Target, serine acetyltransferase from Prosthecochloris (possibly a single domain): MGLLKDIRSDLTTYNGKWGEQGFWVMLVYRYGRWRYTIQNGIVRKPFSLLYHVSYKMVQIMTGIELPCEVPVGKNFRIDHFGDIIISGYASFGDNCIIRNGVTVGLKNIEDKTAPRIGNNVNIGAGAKILGNIKIGDNVDIGANAVVITSVPNNSIAVGIPARILKKGPRN

Starting binder, a 117-residue nanobody: QVQLQESGGGLVQAGGSLRLSCKASGIGSDVHLMTWYRQAPGKERELVALIDRRLTPLTVDSVKGRFTISRDNVQNTVYLEMNNLKPEDTAVYYCNALIRKGAPSYWGQGTQVTVSS

Computed backbone of the complex, before any changes:
């Protein structure tokens, strides 16, 4: 998978708006993952230094923590910026959206497990998704929702702690 | 290493008030999310309230209006002001701190709150 192909795809996700802070985060994210295609650890070392510097700069400028070890799918979109924290143990499927104030993190340090998030998940501003849980496909998570239990496919999670409602044609 | 110290628990009569505090120490680290949980005897640990660096308080419905969470970002201390306490609030209250880098969480040892009728 080519670094430039991934960057081009990300730019399309942001409608060509290269000035968006979410796109800057994705640039650094893609570079971070790409550097591991360099098999020789000694050769990779200056690229890793550049990654760590770039990661820190983007984190300071945007308030977004997206470690390169987090697998994300296609069309990953970060809307707005500020106080976005994603655990390195988390994962995302395709077509996910996160917003400012979202935390995807551990509930217990000893478990070293974080949310596994499926496809087409739309996460509202300020939501906290915590612990060893699975978020299914086609899920909407409401603003400021606190999700600490798994959410099945085709659902809406709202409230503190989140209540799970089924998506329907009318509801 | 992050260490959490809860304080302010104790025995109180129903209708009374307590103020819990939790100080995060052992950092240079940037504490992002601070959360209060509680665990009554024989029950699972349950969420009570949380507050992020933006000072947005989020509380569960069962204690809304009675409990208030607040935070001092300079001292890395979170507070839980508990008013109109009821016997069902009797539990060990635990503080949890989530660190910005990597989003790991750390737990305190807990502080006992006992509400007598």
């Amino acid at each position: 998978m080519g670094l430039l192909k991934d960057i081009r795809s990300d730019l399309t996700t942001y409608n060509g708006k290269w000035g968006e802070q979410g796109f800057w985060v994705m640039l650094v994210y893609r570079y971070g993952r790409w550097r591991y295609t360099i098999q020789n650890g000694i050769v990779r070392k200056p690229f890793s230094l550049l990654y760590h510097v770039s990661y820190k700069m983007v984190q300071i400028m945007t308030g977004i923590e997206l470690p390169c070890e987090v697998p994300v799918g296609k069309n990953f979109r970060i809307d707005h910026f500020g106080d976005i924290i994603i655990s390195g143990y988390a994962s995302f499927g395709d077509n996910c959206i996160i917003r400012n104030g979202v935390t995807v993190g551990l509930k217990n340090i000893e478990d070293k497990t974080a949310p596994r998030i499926g496809n087409n998940v739309n996460i509202g501003a300020g939501a906290k998704i915590l612990g060893n849980i699975k978020i299914g496909d086609n899920v909407d998570i409401g603003a400021n929702a606190v999700v600490i239990t798994s959410v099945p496919n085709n659902s809406i999670a709202v409230g503190i702690p989140a209540r799970i409602l089924k998506k329907g044609p009318r509801n | 290493q992050v260490q959490l110290q809860e304080s302010g628990g104790g025995l109180v009569q129903a209708g009374g008030s307590l103020r819990l505090s939790c100080k995060a120490s052992g950092i240079g680290s940037d504490v992002h999310l601070m959360t209060w949980y509680r665990q009554a005897p024989g029950k699972e640990r349950e969420l009570v309230a949380l507050i992020d660096r933006r000072l947005t308080p989020l509380t569960v419905d069962s204690v809304k209006g009675r409990f208030t969470i607040s935070r001092d970002n300079v001292q890395n201390t979170v507070y839980l002001e508990m008013n109109n306490l009821k016997p069902e609030d009797t539990a060990v209250y635990y503080c949890n701190a989530l660190i910005r880098k990597g989003a790991p969480s750390y737990w305190g040892q807990g502080t006992q709150v006992t509400v007598s009728s």

The target site took in strand residues Ile85, Thr103, Lys128 and Leu130, a loop running from Leu106 to helical Ile109, and further loops bearing Glu65, Asp83, Ser87, Asn144, Val146, Ile160 and Pro161. Numbering is sequential along each chain, with no antibody scheme applied. All structures, and every gain or loss of binding, were computed rather than measured. Each variant was compared with the parent sequence, the best design up to that point.

Where Thr59Trp + Gly102Ser + Ser105Leu were made, the binder's predicted affinity fell steeply. In the parent, CDR2 Thr59 only grazed target Ile160, and the backbone of CDR3 Gly102 hydrogen-bonded to target Ser87. Ser105 did more, hydrogen-bonding to the target backbone at Leu106 and Ile109 and resting against Lys107. The variant could not be placed reliably, and no single substitution could be blamed.

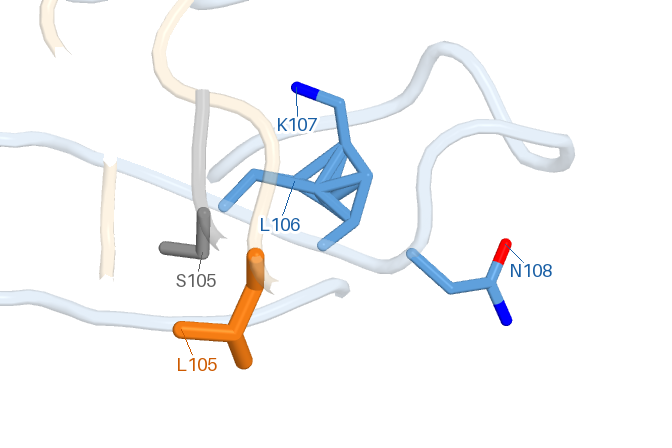
Ser105Leu near target Leu106, Lys107 and Asn108, with the old side chain gray, the new one orange and target residues blue. Each close-up shows one of several predicted models, with close polar atoms joined by dashes; the text follows the consensus of the predictions, so the two can differ.

With Leu33Ile, the binder was predicted to grip the target far worse. CDR1 Leu33 had lain against target Lys128 and Leu130, and the variant found no dependable pose. Isoleucine is similarly hydrophobic but branches closer to the backbone, so shape may have mattered here.

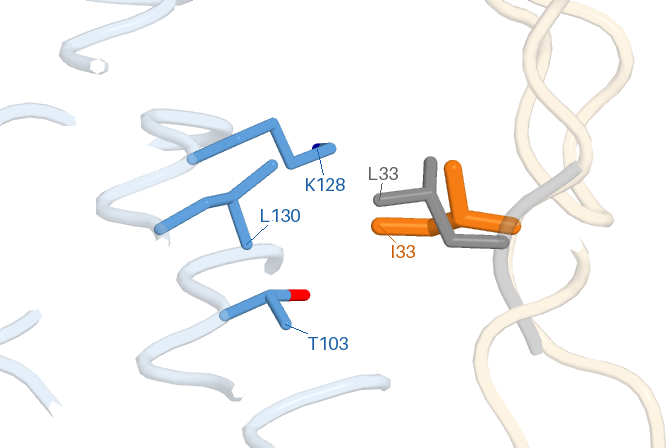
Leu33Ile beside target Thr103, Lys128 and Leu130.

Carrying Asp52Arg, the binder was expected to bind much less readily. CDR2 Asp52 had formed a salt bridge with target Lys128. No trustworthy complex emerged, plausibly because a longer, positive side chain now faced that lysine.

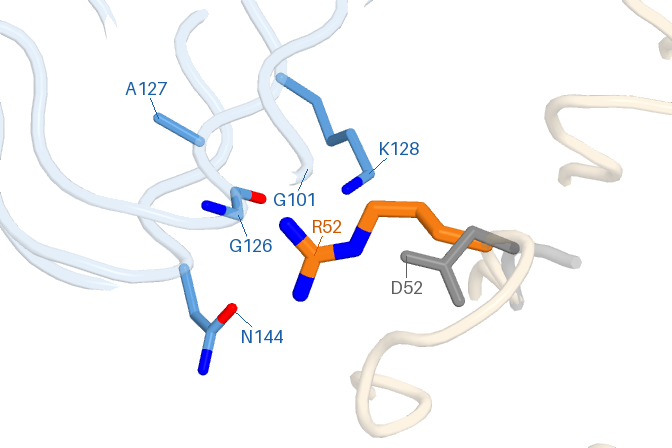
Asp52Arg, overlaid on the parent's pose, near target Gly126, Lys128 and Asn144.

Our model suggested that Ser105Asp severely hindered recognition of the target. The binder's serine had fitted closely along target residues 106 to 109, whereas the variant's placement was uncertain. Even with target Lys107 nearby, a larger, charged group was apparently a poor match for a spot lined by backbone.

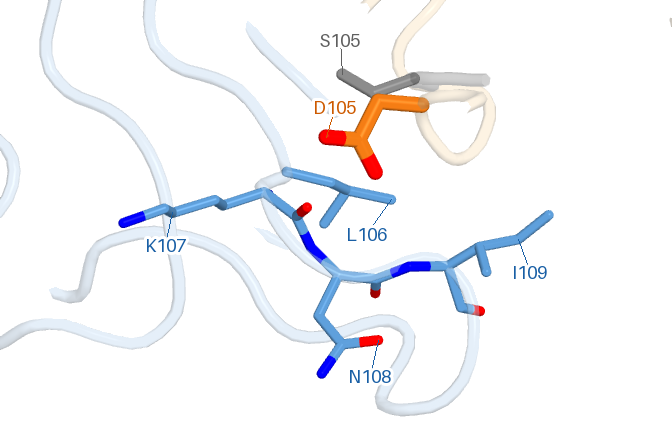
Ser105Asp alongside target Leu106, Lys107, Asn108 and Ile109.

The modeling suggested that Leu58Lys, versus the parent sequence, greatly loosened binding. CDR2 Leu58 had sat against target Asn144 and Ile160, and the variant had no well-defined pose. A charge next to the hydrophobic isoleucine may have been costly to shield from water.

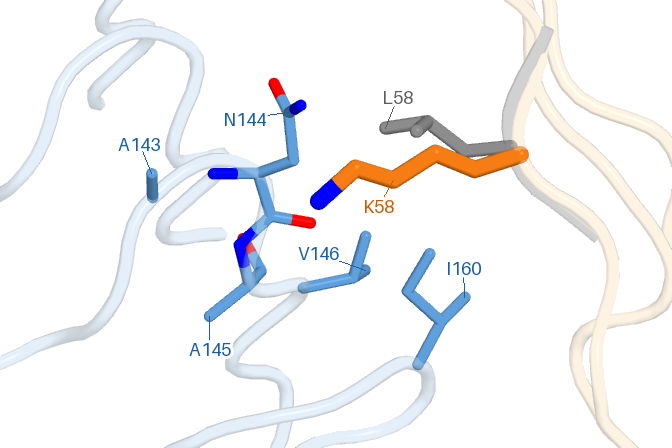
Leu58Lys, overlaid on the parent's pose, near target Asn144, Val146 and Ile160.

Where Leu58Glu was made, computed affinity dropped sharply. Again no reliable arrangement replaced the leucine's contacts with target Asn144 and Ile160. Since both signs fared badly, charge itself seemed the likelier problem.

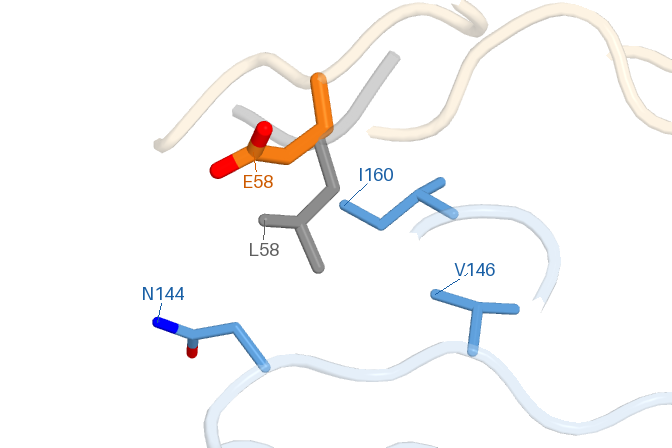
Leu58Glu beside target Asn144, Val146 and Ile160.

With Leu50Thr, the modeled grip on the target was much weaker. CDR2 Leu50 had made a hydrophobic contact with target Val146. The variant could not be positioned with confidence, perhaps because the shorter, more polar threonine left this part of the interface underfilled.

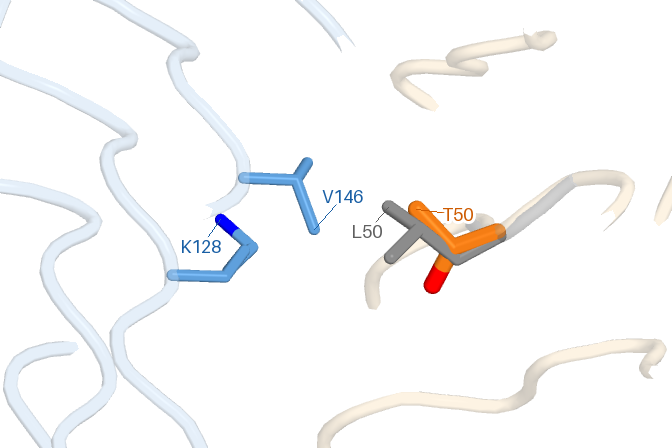
Leu50Thr, overlaid on the parent's pose, near target Lys128 and Val146.

Given Leu33Ile + Arg53Tyr + Lys101Pro, the binder was predicted to bind far less readily. CDR2 Arg53 had held no lasting target contact, and CDR3 Lys101 only brushed target Glu65. The complex was unresolved, but Leu33Ile alone had been enough to cause that, so little could be learned about its two companions.

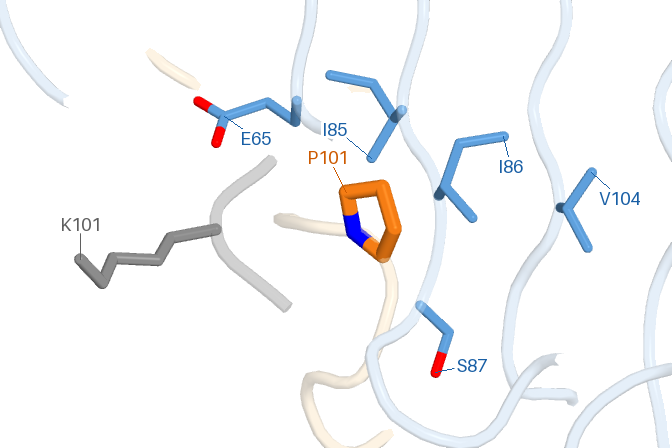
Lys101Pro, overlaid on the parent's pose, near target Glu65, Ile85 and Ser87.

Our model suggested that Leu33His strongly impaired recognition. No credible pose remained to compare with the leucine's fit against target Lys128 and Leu130. The polar imidazole probably suited the lysine's hydrocarbon stem and the neighboring leucine poorly.

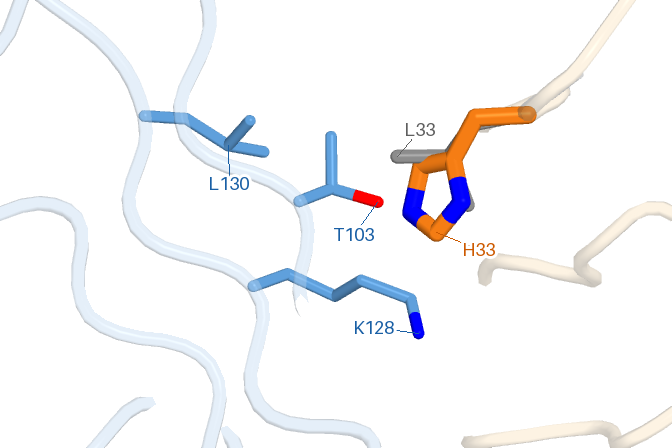
Leu33His, overlaid on the parent's pose, near target Thr103, Lys128 and Leu130.

The modeling indicated that His32Lys weakened binding greatly relative to the parent sequence. CDR1 His32 had nestled against target Asp83 and Ile85 while hydrogen-bonding to Thr103. The variant did not settle into a clear pose. Lysine might have paired with the aspartate, but its flexible chain presumably could not reproduce the ring's combination of packing and hydrogen bonding.

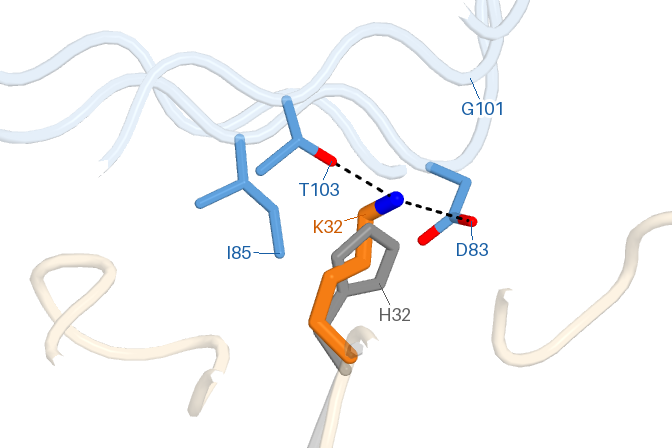
His32Lys among target Asp83, Ile85 and Thr103.

Where Pro104Ala was made, predicted affinity climbed. This CDR3 position touched target Ile109 both before and after, so the contacts did not explain the gain. Removing proline's ring may have eased the loop's backbone geometry. This variant became the parent sequence.

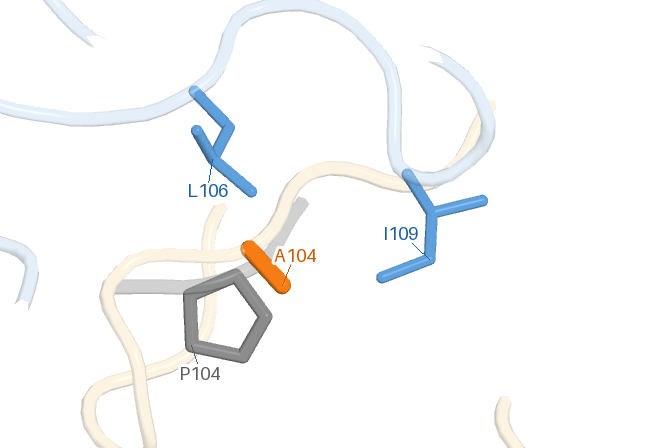
Pro104Ala next to target Leu106 and Ile109.

With Ser105Tyr, the binder was computed to hold the target far worse. The tyrosine lay against target Leu106 and Lys107, but the serine's hydrogen bonds to the Leu106 and Ile109 backbone were gone. Binder Tyr37 and Asn96 also lost their contacts with target Lys107, as did binder Leu47 with target Pro161. The bulky ring seemed to push the surfaces apart, consistent with the poor showing of leucine and aspartate here.

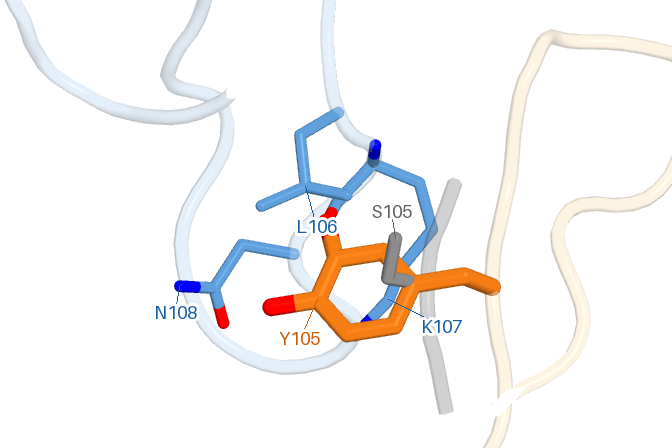
Ser105Tyr against target Leu106, Lys107 and Asn108.

Bearing Gly102Asp, the binder was expected to bind about as before. Its hydrogen bond to target Ser87 came from the backbone and survived, while the new carboxylate gained no partner. The substitution was not kept.

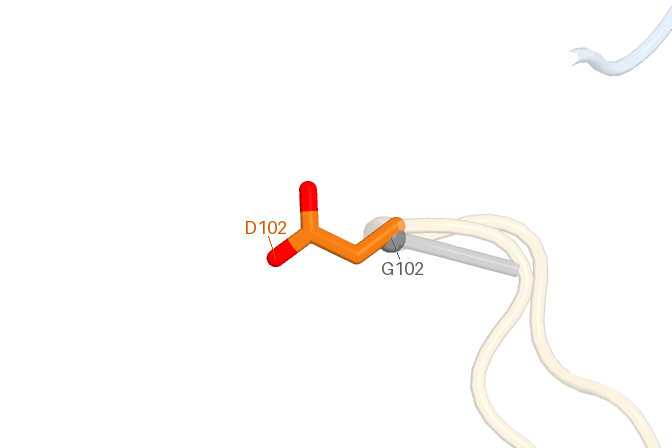
Gly102Asp, with no target residue close enough to be drawn.

Our model suggested that Leu58Gln enhanced recognition of the target. Glutamine kept the leucine's contact with target Ile160 and added hydrogen bonds to Lys128 and the Asn144 backbone. Binder Leu50 also came to rest against Lys128. A neutral amide could apparently satisfy these polar partners without the charge that lysine or glutamate had brought. The substitution joined Pro104Ala in the parent sequence.

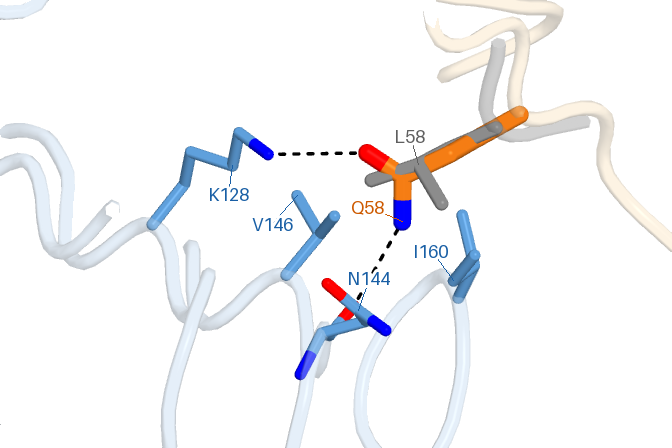
Leu58Gln among target Lys128, Asn144, Val146 and Ile160.

The modeled complex suggested that Ala103Gly loosened binding compared with the parent sequence. The backbone hydrogen bond from this CDR3 position to target Leu106 persisted, but the contact with target Ser87 disappeared along with the methyl group. That lost packing, perhaps with added loop flexibility, was the likely cost, and alanine was retained.

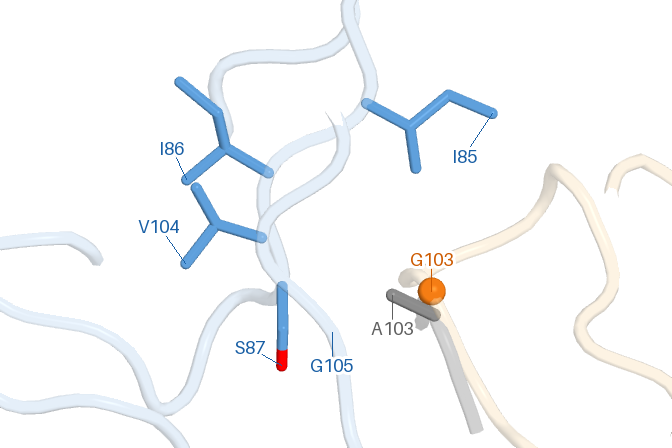
Ala103Gly near target Ile85, Ser87, Val104 and Gly105.

Where Ser29Phe + Leu33Phe + Ser105Ala were made, predicted affinity rose. CDR1 position 29 had no steady target contact as either residue. Leu33 had touched only target Lys128 in this parent, whereas Phe33 spanned Thr103, Lys128 and Leu130, offering a broad nonpolar face that isoleucine and histidine lack. Ala105 gave up the hydrogen bond to target Leu106 but kept the Lys107 contact and the backbone bond to Ile109, in keeping with a need for small size. Binder Leu50 lost touch with target Val146. All three substitutions were carried forward, though none could be credited individually.

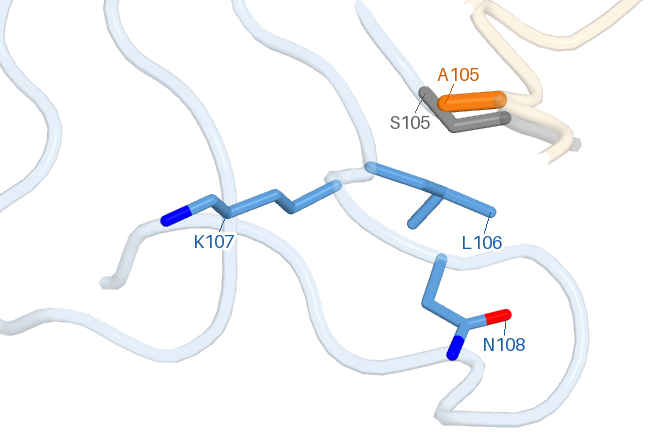
Ser105Ala alongside target Leu106, Lys107 and Asn108.

The best design overall was Ser29Phe + Leu33Phe + Leu58Gln + Pro104Ala + Ser105Ala. It had a confidently modeled interface and was predicted to bind far better than the starting nanobody.

Final sequence: QVQLQESGGGLVQAGGSLRLSCKASGIGFDVHFMTWYRQAPGKERELVALIDRRLTPQTVDSVKGRFTISRDNVQNTVYLEMNNLKPEDTAVYYCNALIRKGAAAYWGQGTQVTVSS

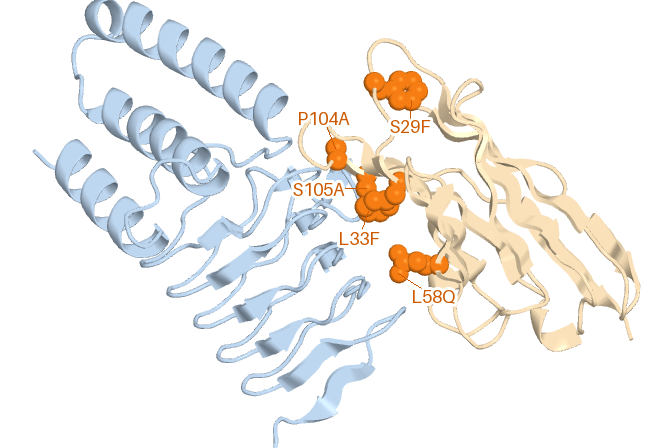
The whole final complex, with the target pale blue, the binder pale orange and side chains that differ from the start shown as orange spheres.

Against this target, the predictions favored a compact CDR3 stretch running along target residues 106 to 109 and held by backbone hydrogen bonds. Alanine suited binder positions 103 and 104, and position 105 called for something as small as serine or alanine. Binder Tyr37, Asn96 and Trp107 gathered around target Lys107, Leu47 and Val60 covered target Ile160 and Pro161, and Arg54 and Arg100 paired with the target's acidic Asp83 and Glu65, though these binder residues were never varied.

Across the target's strands, the predictions favored histidine at binder position 32, leucine or phenylalanine at 33, leucine at 50 and a neutral side chain at 58, best of all glutamine reaching target Lys128 and Asn144. They disfavored bulk or negative charge at 105, glycine at 103, either charge at 58, lysine at 32, isoleucine or histidine at 33 and threonine at 50. Arginine at 52 was also disfavored, even though the Asp52 salt bridge was not among the final design's contacts.